Biochemist: The target is a DUF1488 family protein from Noviherbaspirillum: MDNSTPTRRTPDGVIFSINIDAQERECLISREALNTLSQLKNIDSSDADSLELFKAFETFIRPVAHSLLGGRVLQTPLQLTPQNMNDAYRSR

The starting nanobody, numbered sequentially along its chain, is: DVQLVESGGGLVQPGGSLRLSCAASGDIVSILSMGWYRQAPGKQRELVATIFISGLIYYADSVKGRFTISRDNAKNTVYLQMNSLRPEDTAVYYCNADVLTIGPGLIEYWGQGTLVTVSS

Modelled complex:
Amino acid sequence: MDNSTPTRRTPDGVIFSINIDAQERECLISREALNTLSQLKNIDSSDADSLELFKAFETFIRPVAHSLLGGRVLQTPLQLTPQNMNDAYRSR
Amino acid sequence: DVQLVESGGGLVQPGGSLRLSCAASGDIVSILSMGWYRQAPGKQRELVATIFISGLIYYADSVKGRFTISRDNAKNTVYLQMNSLRPEDTAVYYCNADVLTIGPGLIEYWGQGTLVTVSS
């Protein structure tokens, strides 16, 4: 199975993949979720490129995605929402 | 654990310049972001500038064009060059970093603060 999806913009946000148990799993982080991360740091990201925002927060986003996939998510790609980002940020 | 140590604060005349430094040390896997917030007496803390691991930089509108953030990755150090200082820049400046550690993952750290006073 070829799960080596490059990180890319879509109309709904940013698609990327993570490795779980030697399998690549697709994730989608919404534009709104990226904006939530910026807002938590008091940054206005309304004009920022989604891929630039993803790269800035990637080190935070990937562990959150990894944790959620351990929770038996059925959706493909895994949807990363504003609530997921806010919950993970608050609990750190 | 991780420690942030600021330096470079002081008293300066309006129109003057200062350079703040903040060095991170300790059990660091990587630093997602480093930056500066400030708090004047009786006011809420506000973002000044942040630089991300990706190289993305944000400035508050009130400092854009006067302040420049930069970093030295080899030293885990961020700098804030503050030019054309005004009395309203008077505040305690706090270094802030989001740091990936081995244990609990991404942790936010704050320095103790360094006082900048801009006064005639």

Structural biologist: All structures and outcomes here come from computer predictions of the interface, not from measurements.

Biochemist: The first step swaps L32F and S33T in CDR1. Leu32 rests on the target's Phe57, and Ser33 grazes its Lys41. Is the variant worth synthesizing for tighter binding?

Structural biologist: Likely yes; predicted binding improves, so this becomes the working design. Phe32 reaches the target's Phe57, Thr59 and Phe60, while Thr33 still only grazes Lys41. The larger ring plausibly covers more hydrophobic surface, though neither swap is tested alone.

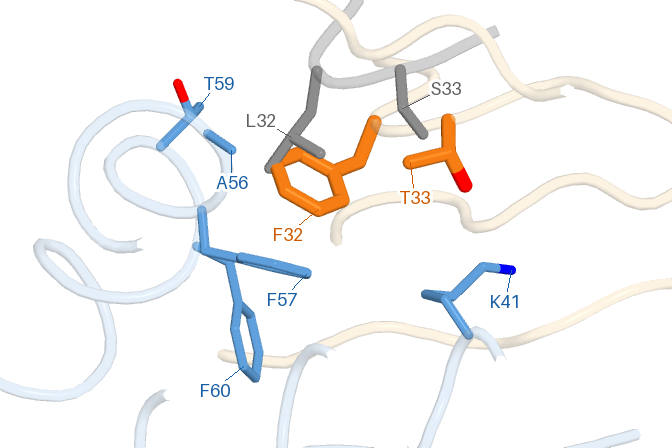
L32F and S33T near the target's Lys41, Phe57, Thr59 and Phe60, with old side chains gray, new ones orange and target residues blue. Only one of the repeated predictions is pictured each time, with dashes for its possible hydrogen bonds; some don't hold up in repeat predictions, and the text doesn't count them.

Biochemist: Next come I53L in CDR2 and P104G in CDR3. Ile53 contacts the target's Thr59, and Pro104 its Pro63, Val64 and Ser67. What is the net effect?

Structural biologist: A large predicted loss, with no reliable binding pose. Glycine removes proline's packing surface and stiffness, which may loosen CDR3, but Leu53 could contribute too.

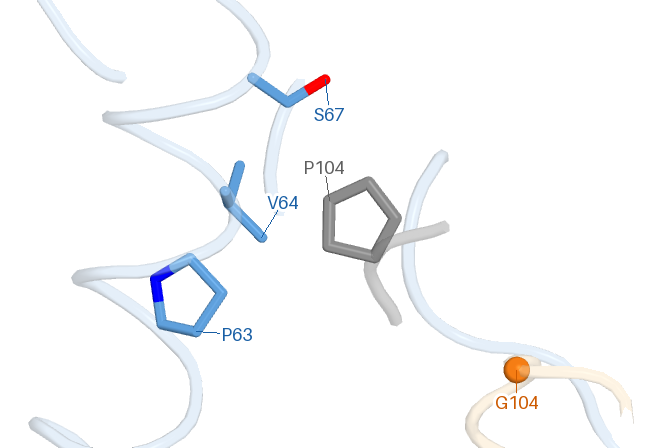
P104G laid onto the earlier pose, beside the target's Pro63, Val64 and Ser67.

Biochemist: Take T50Y and I53V in CDR2. Thr50 brushes the target's Ile43, and Ile53 lies against its Thr59. Is binding increased, decreased or unchanged?

Structural biologist: Increased, in the prediction, and both swaps carry forward. Tyr50 packs against and hydrogen-bonds to the target's Lys41, while Val53 only skims Thr59. The pose shifts: the binder's Phe32 loses its packing, but Asp98 gains a salt bridge to the target's Arg92, and Leu100 meets Lys41 and Phe57. Tyrosine suits lysine, offering a ring for its carbon chain and a hydroxyl for its amine, which may explain part of the gain.

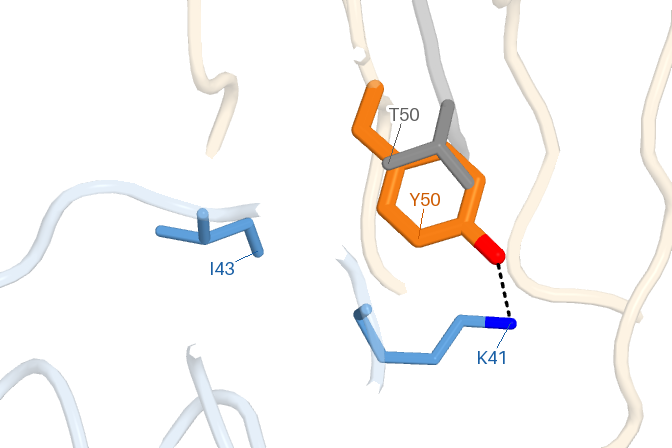
T50Y beside the target's Lys41 and Ile43.

Biochemist: Would S54L in CDR2 with E108Y in CDR3 hurt? Ser54 lightly touches the target's Lys55 and Ala56, and Glu108 forms salt bridges with its Lys41 and Arg92.

Structural biologist: Yes, it's predicted to hurt badly, and no convincing complex emerges. Tyrosine cannot supply the negative charge those basic residues probably favor, and Leu54 may add crowding.

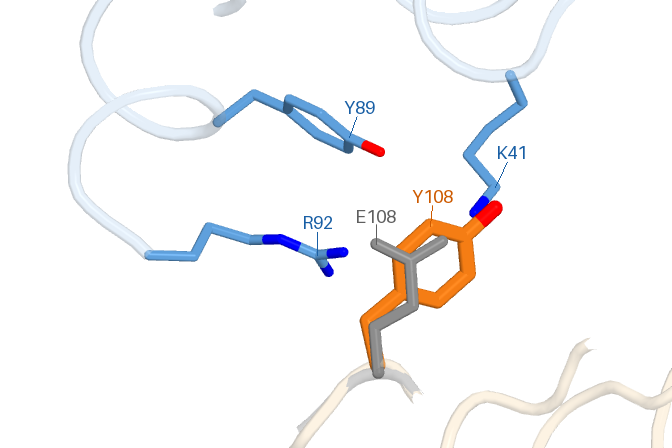
E108Y overlaid on the earlier pose, near the target's Lys41, Tyr89 and Arg92.

Biochemist: Now L56I in CDR2 and E108D. Leu56 just reaches the target's Glu52 and Ala56, and Glu108 has those two salt bridges. True or false: binding changes very little.

Structural biologist: False; predicted binding improves, and both join the working design. Ile56 nestles against the target's Glu52, Lys55 and Ala56, and Asp108 bridges only to Lys41. The binder's Tyr58 gains a hydrogen bond to Glu52 and packing against Leu53, and its Leu106 backbone bonds to Arg92, though Leu100 leaves Lys41. Isoleucine's branching may fit this helix better, while aspartate preserves the charge.

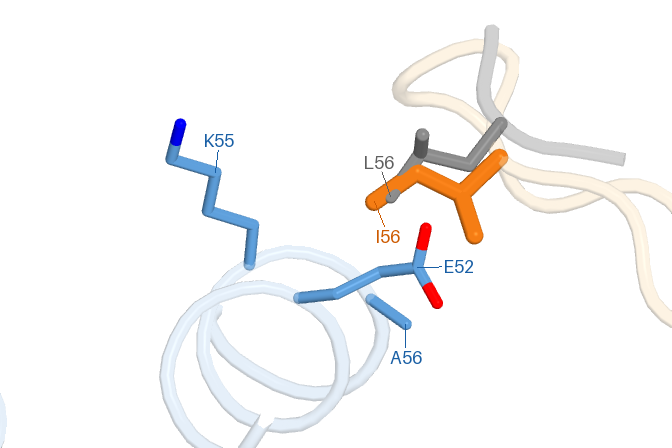
L56I beside the target's Glu52, Lys55 and Ala56.

Biochemist: Consider I56F with I102M in CDR3. Ile56 sits on the target's Glu52, Lys55 and Ala56, and Ile102 on its Phe60, Pro63 and Val64. Is this a better binder than the working design?

Structural biologist: No, it's modelled as a poorer one. Met102 adds the target's Ser67, but Phe56 loses Lys55. The binder's Tyr58 trades Glu52 and Leu53 for a hydrogen bond to the target's Asp44 backbone. The bulky ring may displace that tyrosine.

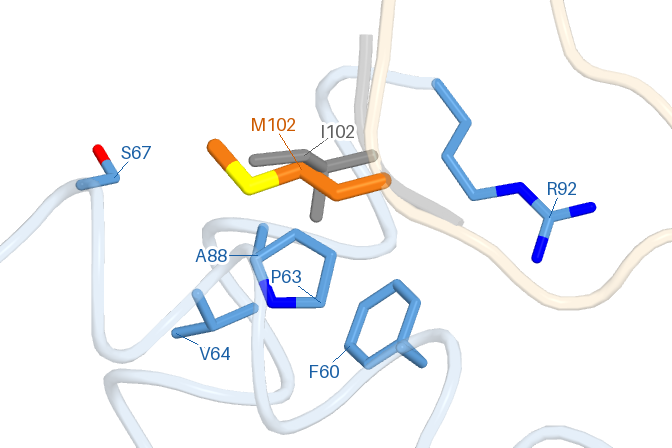
I102M among the target's Phe60, Pro63, Val64, Ser67, Ala88 and Arg92.

Biochemist: How about L100W and I107Q in CDR3? Leu100 contacts the target's Phe57, and its backbone hydrogen-bonds to Thr59 and Phe60. Ile107 grazes the target's Arg92. Worth making?

Structural biologist: No, it probably binds far worse. Trp100 touches the target's Leu37, Leu40, Lys41, Phe57, Phe60 and Tyr89, and Gln107 leans on Arg92. Yet the backbone bond to Phe60 disappears, as do the bonds from the binder's Thr101 to Thr59 and Leu106 to Arg92. Accommodating tryptophan may pull the loop out of register, costing more than the added packing returns.

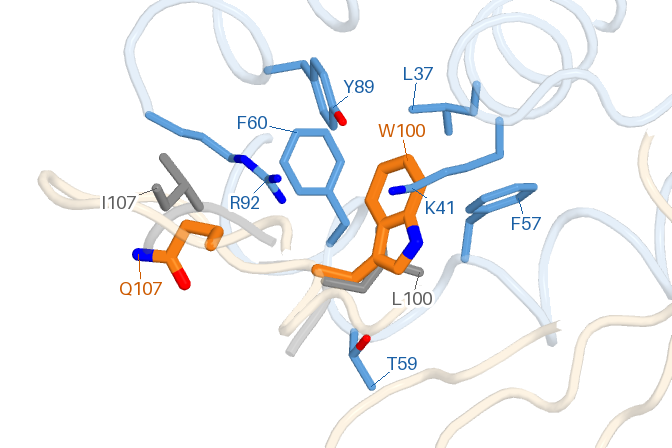
L100W and I107Q with the target's Leu37, Lys41, Phe57, Thr59, Phe60, Tyr89 and Arg92.

Biochemist: In CDR2, Phe52 covers the target's Ile43, Ala56 and Phe57, while Tyr58 contacts its Ile43 and Leu53 and bonds to Glu52. What is the net effect of F52E with Y58R?

Structural biologist: A heavy loss in computed binding, leaving no trustworthy pose. Both swaps replace rings with charges over a largely hydrophobic patch, where burying them is probably costly.

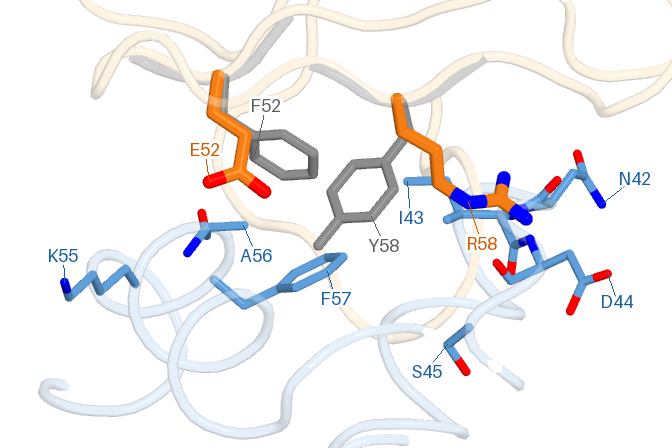
Y58R and F52E placed on the earlier pose, near the target's Ile43, Asp44, Ala56 and Phe57.

Biochemist: Classify I56R with T101L. Ile56 lies along the target's Glu52, Lys55 and Ala56. In CDR3, Thr101 bonds to the target's Thr59 backbone and, through its own backbone, to Arg92.

Structural biologist: Predicted binding is sharply decreased, and the placement is uncertain. Leucine lacks threonine's hydrogen-bonding hydroxyl. Arginine might pair with Glu52, but it could also repel Lys55 and fit less snugly.

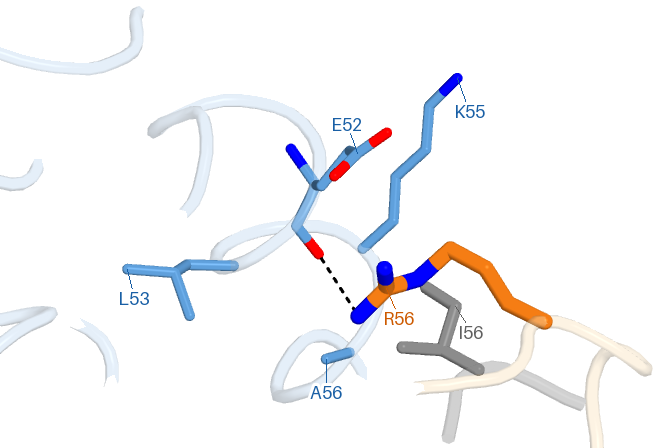
I56R with the target's Glu52, Leu53, Lys55 and Ala56.

Biochemist: Would I56E with I107S hurt? Ile56 has that same helix contact, and Ile107 only brushes the target's Arg92.

Structural biologist: Yes, severely, according to the prediction, which finds no dependable pose. Glutamate would bring a like charge toward the target's Glu52. Ile107 contributes little direct contact, but it might support the loop.

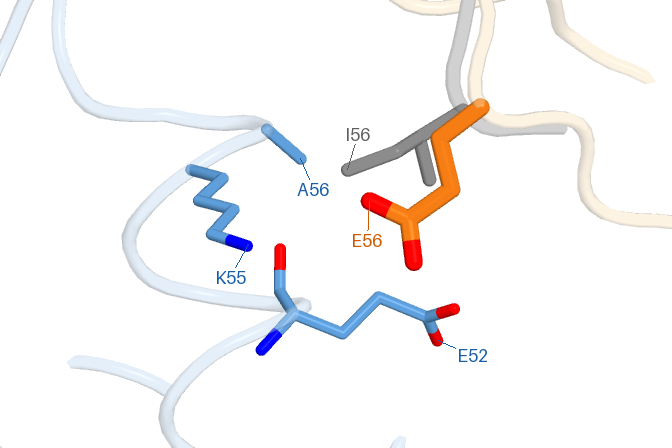
I56E superimposed on the earlier pose, beside the target's Glu52, Lys55 and Ala56.

Biochemist: Pair I56E with T101Y instead, changing the helix contact and the residue bonded to the target's Thr59 and Arg92. True or false: binding hardly changes.

Structural biologist: False; predicted binding deteriorates greatly, again without a clear pose. Glu56 is common to both steps, which casts suspicion on it, although tyrosine may also be too long to reproduce threonine's bond to Thr59.

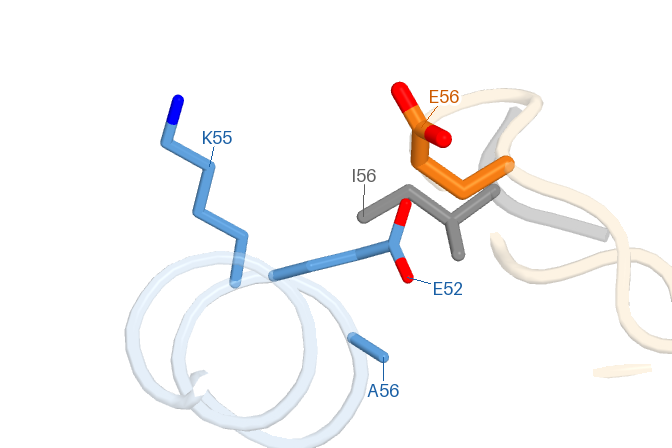
I56E set on the earlier pose, facing the target's Glu52, Lys55 and Ala56.

Biochemist: In CDR3, Asp98 forms salt bridges with the target's Lys41 and Arg92, and Gly105 skims Arg92. Does D98Y with G105E make a better binder?

Structural biologist: No, a much poorer one in the model, with no credible docking. Tyrosine removes the charge between those basic residues. Glu105 apparently cannot compensate, and replacing glycine may itself strain the loop.

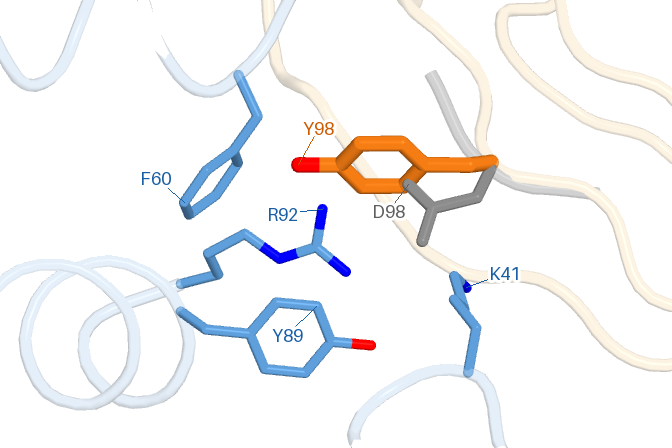
D98Y laid onto the earlier pose, near the target's Lys41, Phe60, Tyr89 and Arg92.

Biochemist: Is F52V with S54D worth synthesizing? Phe52 rests on the target's Ile43, Ala56 and Phe57, and Ser54 grazes its Lys55 and Ala56.

Structural biologist: No, it's expected to bind much worse, and its pose is unresolved. Valine is hydrophobic but probably too short to span the patch. Any attraction between Asp54 and the target's Lys55 seems insufficient.

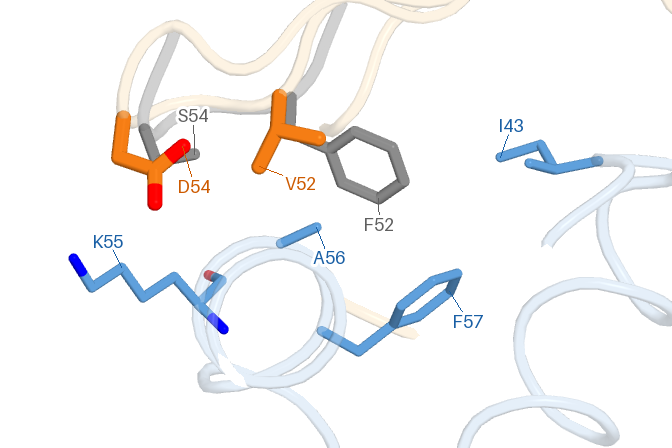
F52V and S54D overlaid on the earlier pose, with the target's Ile43, Lys55, Ala56 and Phe57.

Biochemist: What is the net effect of I56A with P104L? Ile56 contacts the target's Glu52, Lys55 and Ala56, and Pro104 now just touches its Ser91 and Arg92.

Structural biologist: A steep predicted loss, with no well-defined complex. Alanine gives up most of isoleucine's packing surface. Proline may matter more for loop shape than for contact, which would also fit the earlier step with glycine.

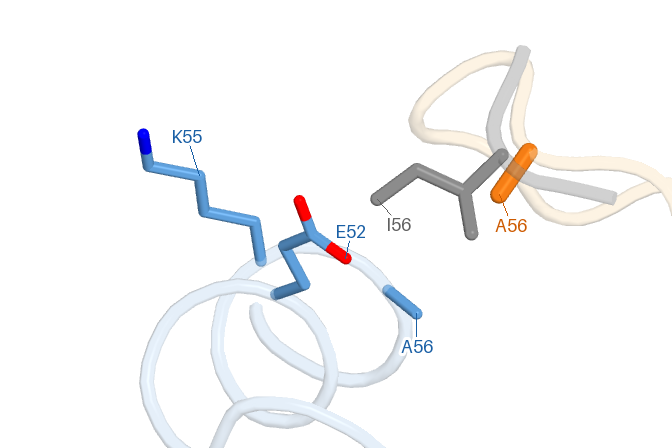
I56A next to the target's Glu52, Lys55 and Ala56.

Biochemist: Classify Y58L with D98A. Tyr58 contacts the target's Ile43, Leu53 and Glu52, and Asp98 pairs with its Lys41 and Arg92.

Structural biologist: Greatly decreased, by prediction, and the binder sits differently. Leu58 meets the target's Ile43 and Ala56, while Ala98 merely brushes Lys55. Losing both the hydroxyl and the salt bridges probably removes anchors that set the orientation.

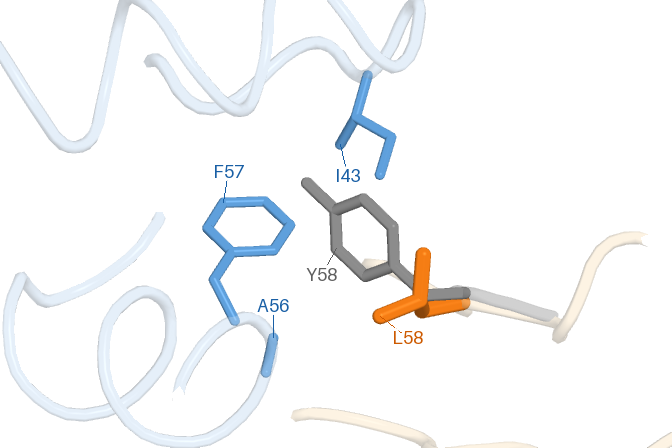
Y58L, with the old binder laid onto the new pose, near the target's Ile43, Ala56 and Phe57.

Biochemist: Would Y50T with I56S hurt? Tyr50 packs against and bonds to the target's Lys41, and Ile56 rests on its Glu52, Lys55 and Ala56.

Structural biologist: Yes, it's predicted to hurt a great deal, and no reliable pose remains. Threonine probably falls short of Lys41, and serine offers little to pack against the helix.

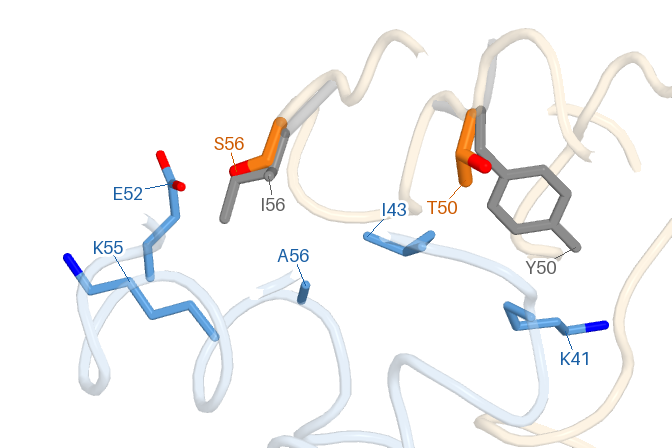
I56S and Y50T placed on the earlier pose, with the target's Lys41, Ile43, Glu52, Lys55 and Ala56.

Biochemist: Which design comes out best overall?

Structural biologist: The one carrying L32F, S33T, T50Y, I53V, L56I and E108D. Its interface is confidently modelled, and it's predicted to bind far better than the start: DVQLVESGGGLVQPGGSLRLSCAASGDIVSIFTMGWYRQAPGKQRELVAYIFVSGIIYYADSVKGRFTISRDNAKNTVYLQMNSLRPEDTAVYYCNADVLTIGPGLIDYWGQGTLVTVSS

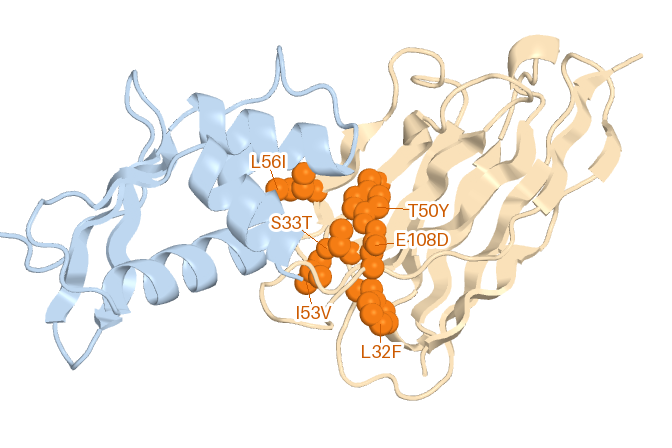
The final complex, with the target pale blue, the binder pale orange and side chains that differ from the start as orange spheres.

Biochemist: So what does this target want from a binder?

Structural biologist: The swaps come in pairs, so individual preferences are inferences. The predictions favor surrounding the target's Lys41 with the binder's Tyr37, Tyr50 and acids at 98 and 108, with Asp98 also engaging Arg92. They favor covering the hydrophobic patch around the target's Ile43, Leu53, Ala56 and Phe57 with the binder's Leu47, Phe52 and Tyr58, whose hydroxyl reaches Glu52. Binder position 56 suits a medium, branched hydrophobic side chain, with isoleucine faring best.

In CDR3, they favor Leu100, Thr101 and Ile102 along the target's Phe57 to Val64, with the loop's hydrogen bonds intact and Pro104 retained. They disfavor removing the acids, replacing the CDR2 rings, putting charged, tiny or bulky residues at 56, and adding bulk to CDR3 at the expense of its backbone bonds.